How does a small helical protein grip a surface where flexible methionines and aromatic rings lie among threonines, glutamines and a glutamate? It has to cover the greasy groups without stranding the polar ones. That is the problem posed by our target, a DUF4440 domain-containing protein from Bacteroidota.

Here is the target: MDKIKITRENVVEAENKLFSAQLVSDVDILNQLLHDDLVALAPTGQILTKEMDLYAHKAKTMIIEDASTEIDNIEIMGDTALSIVTMTAKGKMMGTPIEGKFRYLRVWKRFDDTLKVIGASFMQLLD

We start from this 64-residue minibinder, built from two helices: MLSETEIKVVKKFIKRIKKLYKKIIELLKKSPNSKERKKKIREAYIKLLAEVIMMLSFIVISTQ

Backbone model:
């Protein structure tokens, strides 16, 4: 029974693991957490695939130096969960300081005993 | 308005995009039409798209 049911704690753990992996561009952990057929929207509206996201991390073009997240909402719907997360981050794009506040919608789905991201959108919030 | 420093970042993206474009053209010219060469072209194209998306995102973030 527990292997089929998603809990809020499972989603929080998955979100924290994803955040930690994103902070240091841990491509191995990202590869585990992202479904191969992931469909995501970049802030400009372009479709971002898992391969593109992993490449962006491998390239280390953007380096996150300081960031925090806040899980704003979690909605569980059977074997699927939606999370809304706000991230405030500072870093460097090719050595130039950059900062921003971003909001994510992520769709998590249970595959056996793991959660994987199957859909996401990523947008910049204005102050 | 992008600062001079931000313009330099955009120029660096453009250089990387040009290199990837050049690599794709060279692969098309010199590669036999094999499954392995098609895979290398696809991989270079994915990198090119990712670089374009990163550049566009930087411009949007920097102009807000």
């Amino acid at each position: 029974m527990d292997k089929i049911k998603i809990t809020r704690e499972n989603v929080v753990e998955a979100e924290n693991k994803l955040f930690s992996a994103q902070l240091v561009s841990d491509v191995d952990i990202l590869n585990q957490l992202l479904h191969d057929d992931l469909v995501a929207l970049a802030p400009t509206g372009q479709i971002l695939t898992k391969e593109m996201d992993l490449y962006a991390h491998k390239a280390k073009t953007m380096i996150i130096e300081d960031a925090s997240t806040e899980i704003d909402n979690i909605e569980i719907m059977g074997d699927t969960a939606l999370s809304i997360v706000t991230m405030t981050a500072k870093g460097k794009m090719m050595g130039t300081p950059i900062e921003g506040k971003f909001r994510y919608l992520r769709v998590w789905k249970r595959f056996d005993d793991t959660l994987k991201v199957i859909g996401a959108s990523f947008m910049q919030l204005l102050d | 308005m992008l600062s001079e420093t931000e313009i330099k970042v955009v120029k660096k993206f453009i250089k990387r995009i040009k290199k990837l474009y050049k690599k794709i053209i060279e692969l098309l010219k010199k590669s036999p039409n094999s499954k392995e060469r098609k895979k290398k072209i696809r991989e270079a194209y994915i990198k090119l798209l990712a670089e374009v998306i990163m550049m566009l995102s930087f411009i949007v973030i920097s102009t807000q």

Every structure and outcome here is a computed prediction, unconfirmed by experiment. Mutations are always in the binder, and each candidate is made from and compared with the best so far, our working design.

We begin with lysine in place of Arg16 on the first helix and tyrosine in place of Ile46 on the second. The pair underperforms in silico. Arg16 ordinarily hydrogen-bonds to target Thr61 and leans on target Met94, while Ile46 meets target Glu51 and Met52. The candidate has no reliable placement, so either lysine's shorter reach or tyrosine's bulk could be responsible.

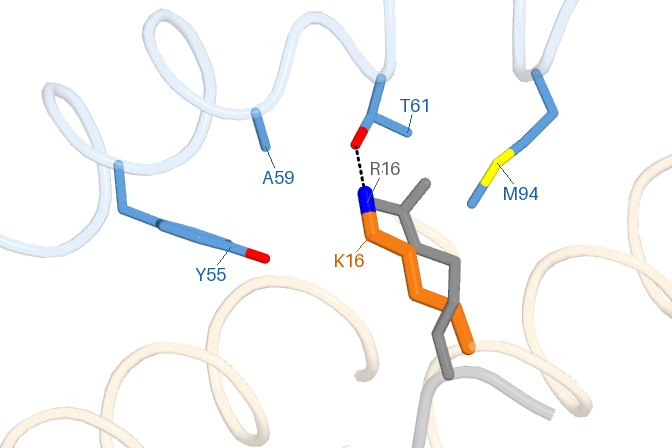
Lysine (orange) in place of Arg16 (gray), with target Tyr55, Thr61 and Met94 (blue). Dashes in these pictures mark polar contacts in a single prediction; only those that persist from model to model count as bonds in the text.

Isoleucine in place of Thr5, with methionine in place of Arg16, is expected to hurt. Position 5 still touches target Thr96, and methionine keeps target Met94, but arginine's hydrogen bond disappears. New hydrogen bonds form elsewhere, yet binder Phe58 and Ile61 lose target Ile98, so the cost may extend beyond the mutated sites.

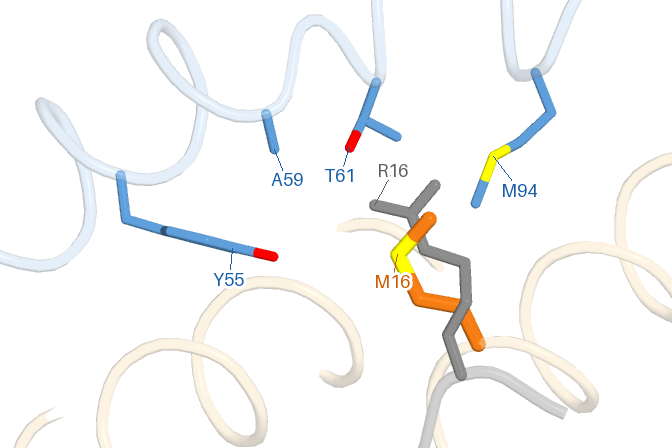
Methionine in place of Arg16, with target Tyr55, Thr61 and Met94.

Now take glutamate in place of Lys12 and valine in place of Ile46. This candidate outperforms the start in silico and becomes the working design. Position 12 still rests on target Met94, and position 46 on target Glu51 and Met52. The unchanged contacts explain neither the gain nor whether it comes from the reversed charge or the smaller side chain.

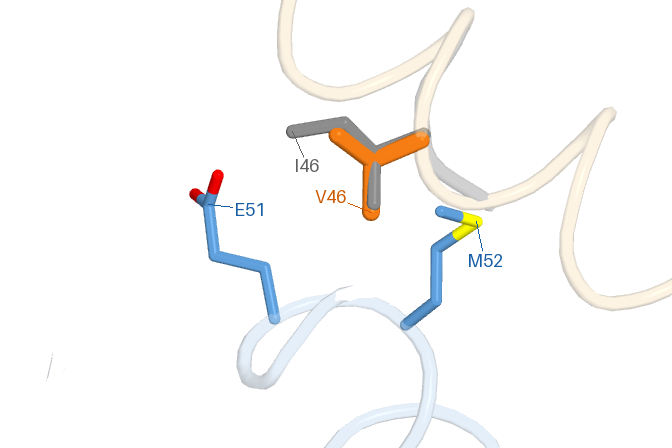
Valine in place of Ile46, with target Glu51 and Met52.

Phenylalanine in place of Leu20 is expected to hurt badly. This first-helix leucine has no lasting contact with the target, yet the mutation leaves no trustworthy pose. Perhaps the ring disturbs how the binder's own helices fit together.

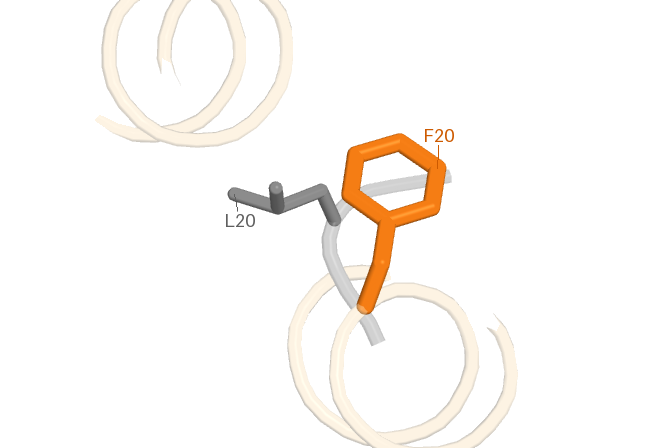
Phenylalanine in place of Leu20, with no target residue near enough to draw.

With tyrosine in place of both Thr5 and Arg16, the design underperforms severely in silico. Thr5 only grazes target Thr96, whereas Arg16 engages target Thr61 and Met94. Losing arginine's long, hydrogen-bonding side chain is a plausible cause, but the new pose is uncertain and either ring could contribute.

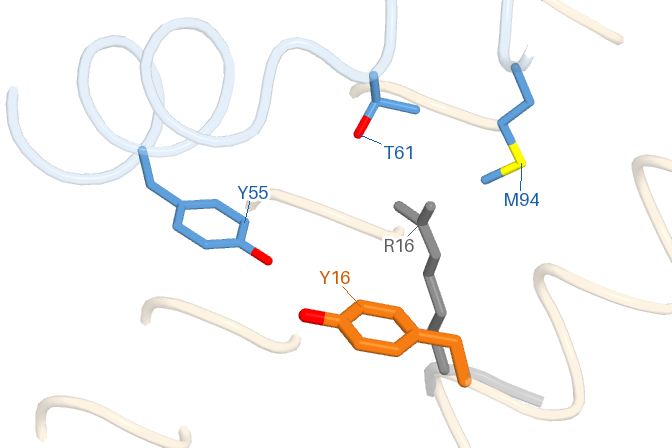
Tyrosine in place of Arg16, overlaid on the earlier pose, with target Tyr55, Thr61 and Met94.

Next come leucine in place of Phe13 and aspartate in place of Lys47, which together are expected to hurt greatly. Phe13 spans target Thr61, Met93 and Met94, and Lys47 lies against target Tyr55. Both replacements offer less nonpolar surface, which may be why no convincing complex emerges.

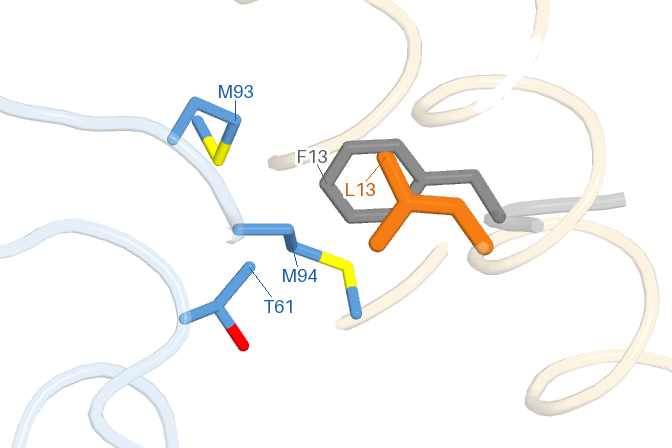
Leucine in place of Phe13, with target Thr61, Met93 and Met94.

Methionine in place of Lys47, on its own, underperforms in silico. It meets target Tyr55 as lysine does, and binder Ile53 even picks up target Leu48. Packing does not explain the loss; lysine's positive charge may matter, which would also fit the aspartate result.

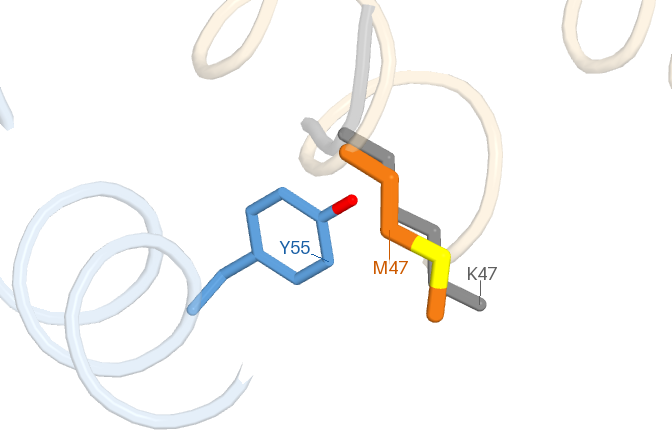
Methionine in place of Lys47, with target Tyr55.

Farther along the second helix, phenylalanine in place of Ser57 is expected to help, and we carry it forward. Serine scarcely reaches target Pro43, but the ring settles against target Pro43, Met62 and Phe102, while binder Gln64 gains target Gln124. The likely reason is that a large hydrophobic group fills nonpolar space that serine leaves open.

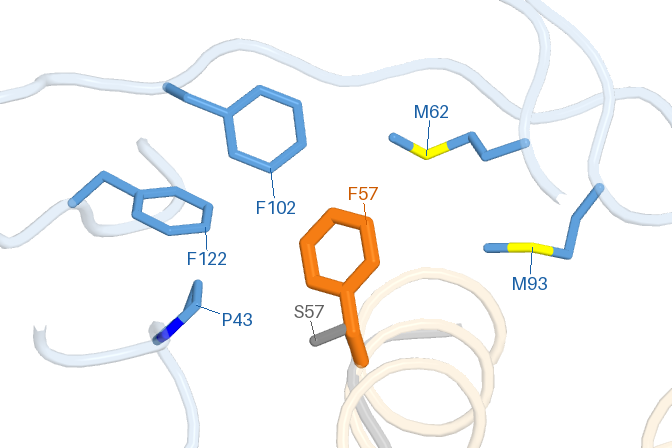
Phenylalanine in place of Ser57, with target Pro43, Met62 and Phe102.

At the C-terminal end, methionine in place of Val60 comes with asparagine in place of Gln64. The candidate outperforms the working design in silico, so both mutations stay. Valine touches only target Thr44, whereas the longer methionine also reaches target Pro43 and Gln124. Asparagine keeps target Leu126 and turns a simple contact with target Gln124 into a hydrogen bond. Either change, or both, could supply the gain.

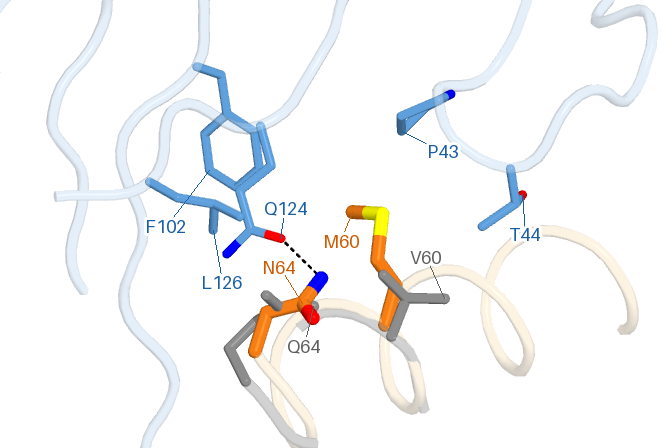
Methionine in place of Val60 and asparagine in place of Gln64, with target Pro43, Thr44, Gln124 and Leu126.

Back on the first helix, methionine in place of Val9 is expected to hurt. It retains valine's contacts with target Met94 and Thr96 and adds target Met93. Touching more is no guarantee, then; a compact side chain may simply fit here with less strain.

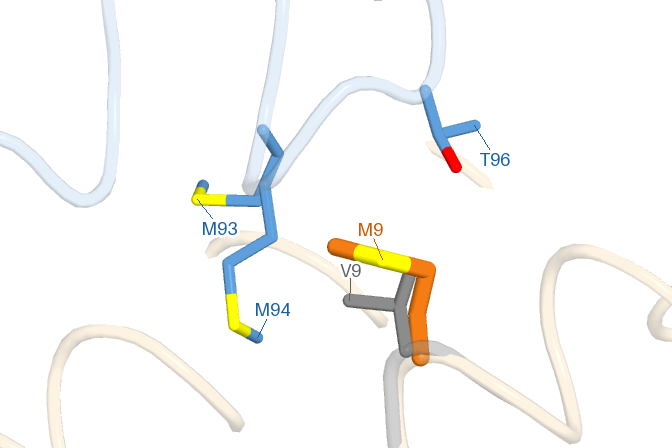
Methionine in place of Val9, with target Met93, Met94 and Thr96.

Tyrosine in place of Leu49 makes little predicted difference. This second-helix position keeps target Met52 and now extends to target Gln46, suggesting room for a ring but no particular reward.

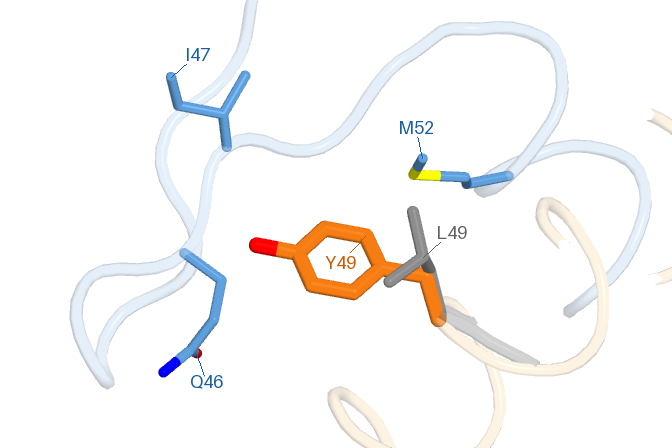
Tyrosine in place of Leu49, with target Gln46, Ile47 and Met52.

Put glutamine in place of Phe57 and lysine in place of Phe58, and the candidate underperforms in silico by a wide margin. Phe57 covers target Pro43, Met62 and Phe102, and Phe58 covers target Met93 and Ile98. The mutated binder cannot be positioned with confidence, probably because polar and charged groups are costly to bury against such greasy partners.

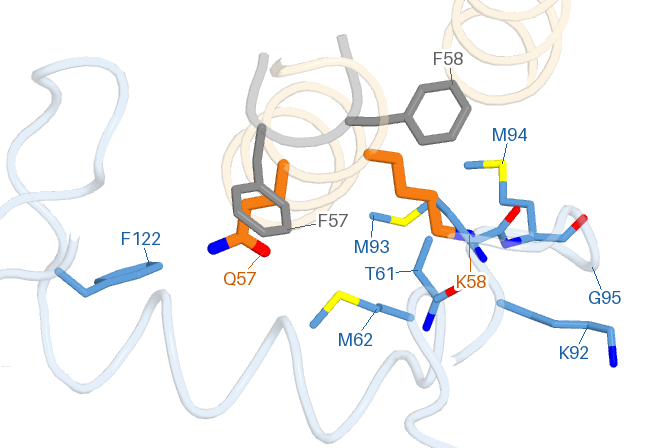
Glutamine in place of Phe57 and lysine in place of Phe58, overlaid on the earlier pose, with target Met62, Met93 and Phe122.

Glutamine in place of Glu6 is expected to be neutral. Glutamate, early in the first helix, has no consistent target partner, and glutamine merely brushes target Thr96. Binder Ile53 gains target Leu48, to no evident benefit.

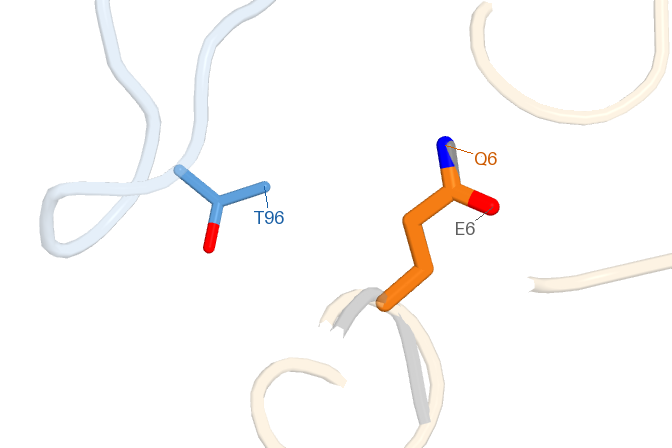
Glutamine in place of Glu6, with target Thr96.

With serine in place of Met1, the prediction holds level. Neither side chain steadily engages the target from this terminal loop, so there is presumably little to gain or lose.

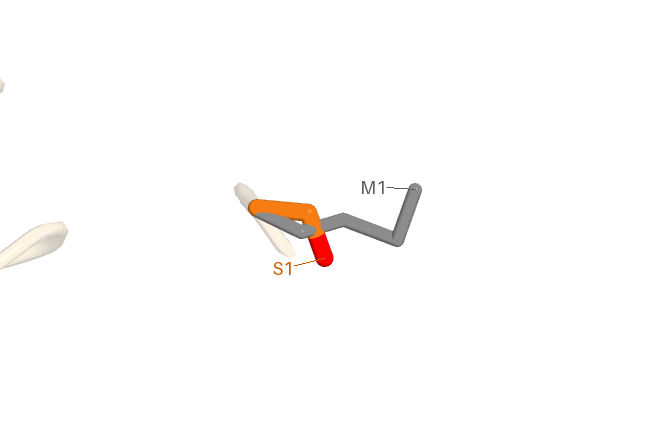
Serine in place of Met1, with no target residue near enough to draw.

Threonine in place of Arg37, together with valine in place of Ile61, roughly matches the working design in silico. Position 37 makes no sustained target contact either way. Valine preserves isoleucine's hydrophobic contacts with target Ile98 and Phe102, and binder Ile53 and Phe58 add target Leu48 and Thr96, respectively.

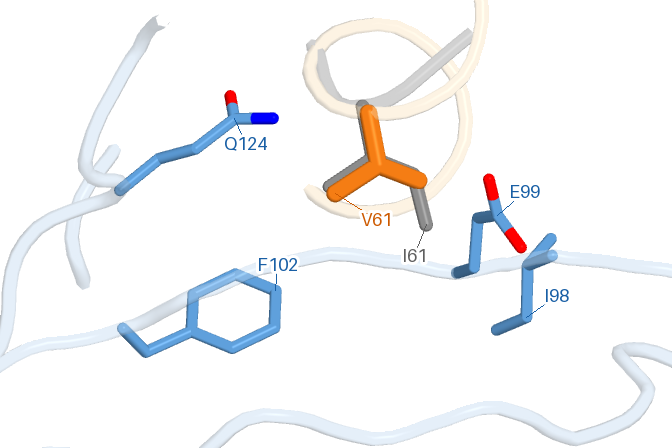
Valine in place of Ile61, with target Ile98 and Phe102.

Pairing valine in place of Ile61 with serine in place of Thr5 is expected to change little. Position 5 still only skims target Thr96. This time valine keeps target Phe102 but lets go of target Ile98, a loss that appears tolerable.

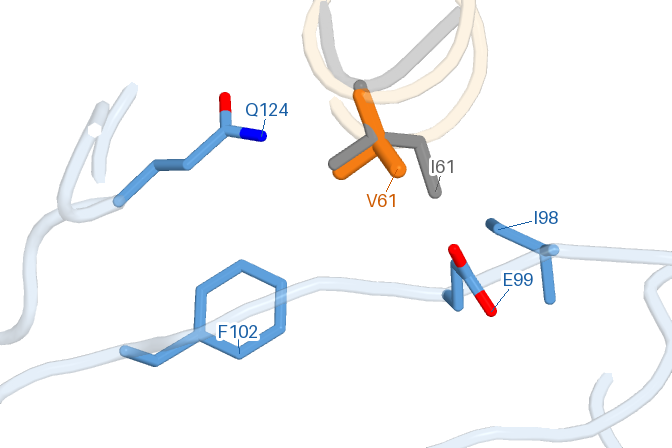
Valine in place of Ile61, with target Ile98, Glu99, Phe102 and Gln124.

Isoleucine in place of Val9 with threonine in place of Ile61 underperforms in silico. Position 9 retains target Met94 and Thr96, while position 61 keeps target Phe102 and loses target Ile98. Since valine tolerates that same loss, the likelier causes are a hydroxyl in nonpolar surroundings or extra bulk at position 9.

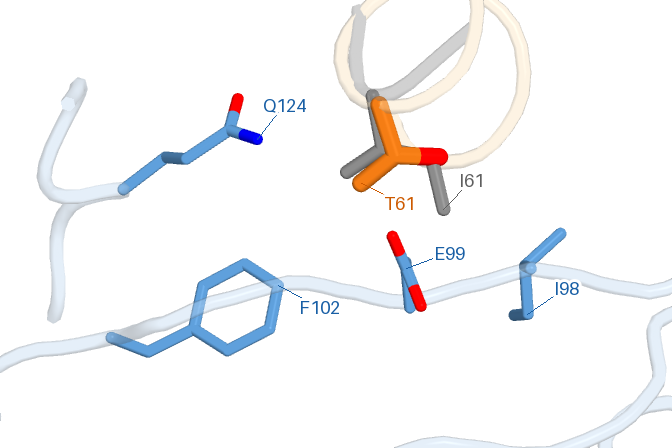
Threonine in place of Ile61, with target Ile98 and Phe102.

Serine in place of Thr5 and leucine in place of Lys11 come out about even in silico. Position 5 remains at the fringe of target Thr96, and position 11 has no stable target contact before or after. Binder Phe57 slips off target Met62 without apparent cost.

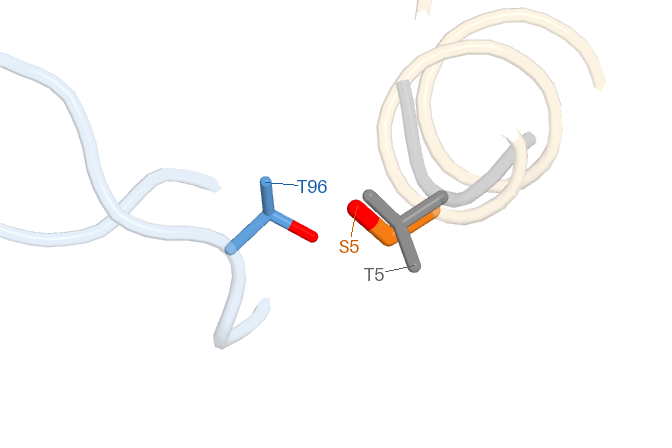
Serine in place of Thr5, with target Thr96.

Methionine in place of Phe57 is expected neither to help nor to hurt. It keeps target Pro43 and trades target Met62 and Phe102 for target Phe122, while binder Ile61 loses target Ile98. Hydrophobic bulk thus seems to matter more here than an aromatic ring.

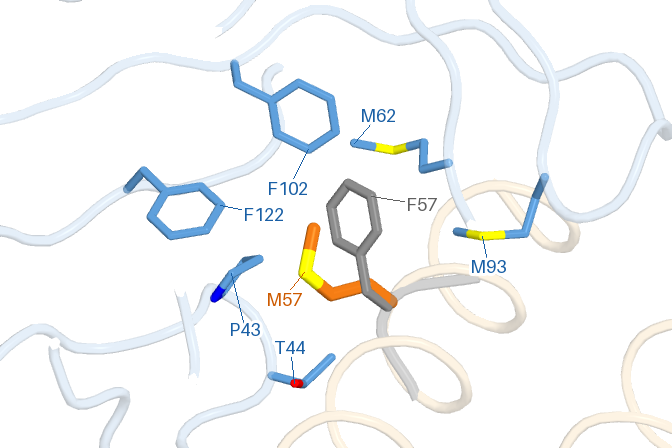
Methionine in place of Phe57, with target Pro43, Met62, Phe102 and Phe122.

None of the neutral mutations is kept. The best design carries Glu12, Val46, Phe57, Met60 and Asn64, and it far outperforms the start in silico, with a confidently predicted interface.

Here is its sequence: MLSETEIKVVKEFIKRIKKLYKKIIELLKKSPNSKERKKKIREAYVKLLAEVIMMLFFIMISTN

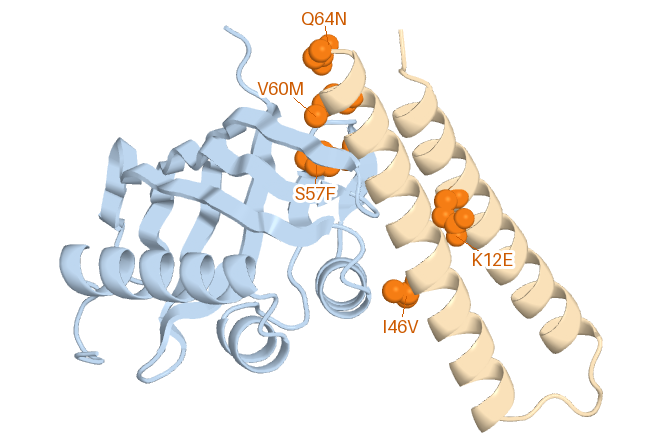
The final complex, with the target pale blue, the binder pale orange and side chains that differ from the start as orange spheres.

So what does this target want? The predictions favor a large hydrophobic side chain, phenylalanine or methionine, at binder position 57 beside target Pro43. Around it, they favor keeping binder Phe58 on target Met93 and Ile98, isoleucine or valine at 61 on target Phe102, and the binder pair Met60 and Asn64 reaching target Gln124.

On the first helix, the favored arrangement sets compact Val9, aromatic Phe13 and Arg16 around target Met94, with the arginine hydrogen-bonded to target Thr61. Binder Glu12 and Val46 are supported only as a pair. Binder Lys47 and Glu51 hold target Tyr55, and binder Arg42 forms a salt bridge with target Glu51, though of those three only the lysine is probed.

The predictions argue against enlarging binder Val9 or Leu20 and against giving up the charge of Lys47. From paired mutations, they also discourage replacing Phe13 or Arg16, or putting polar groups in place of Phe57, Phe58 or Ile61.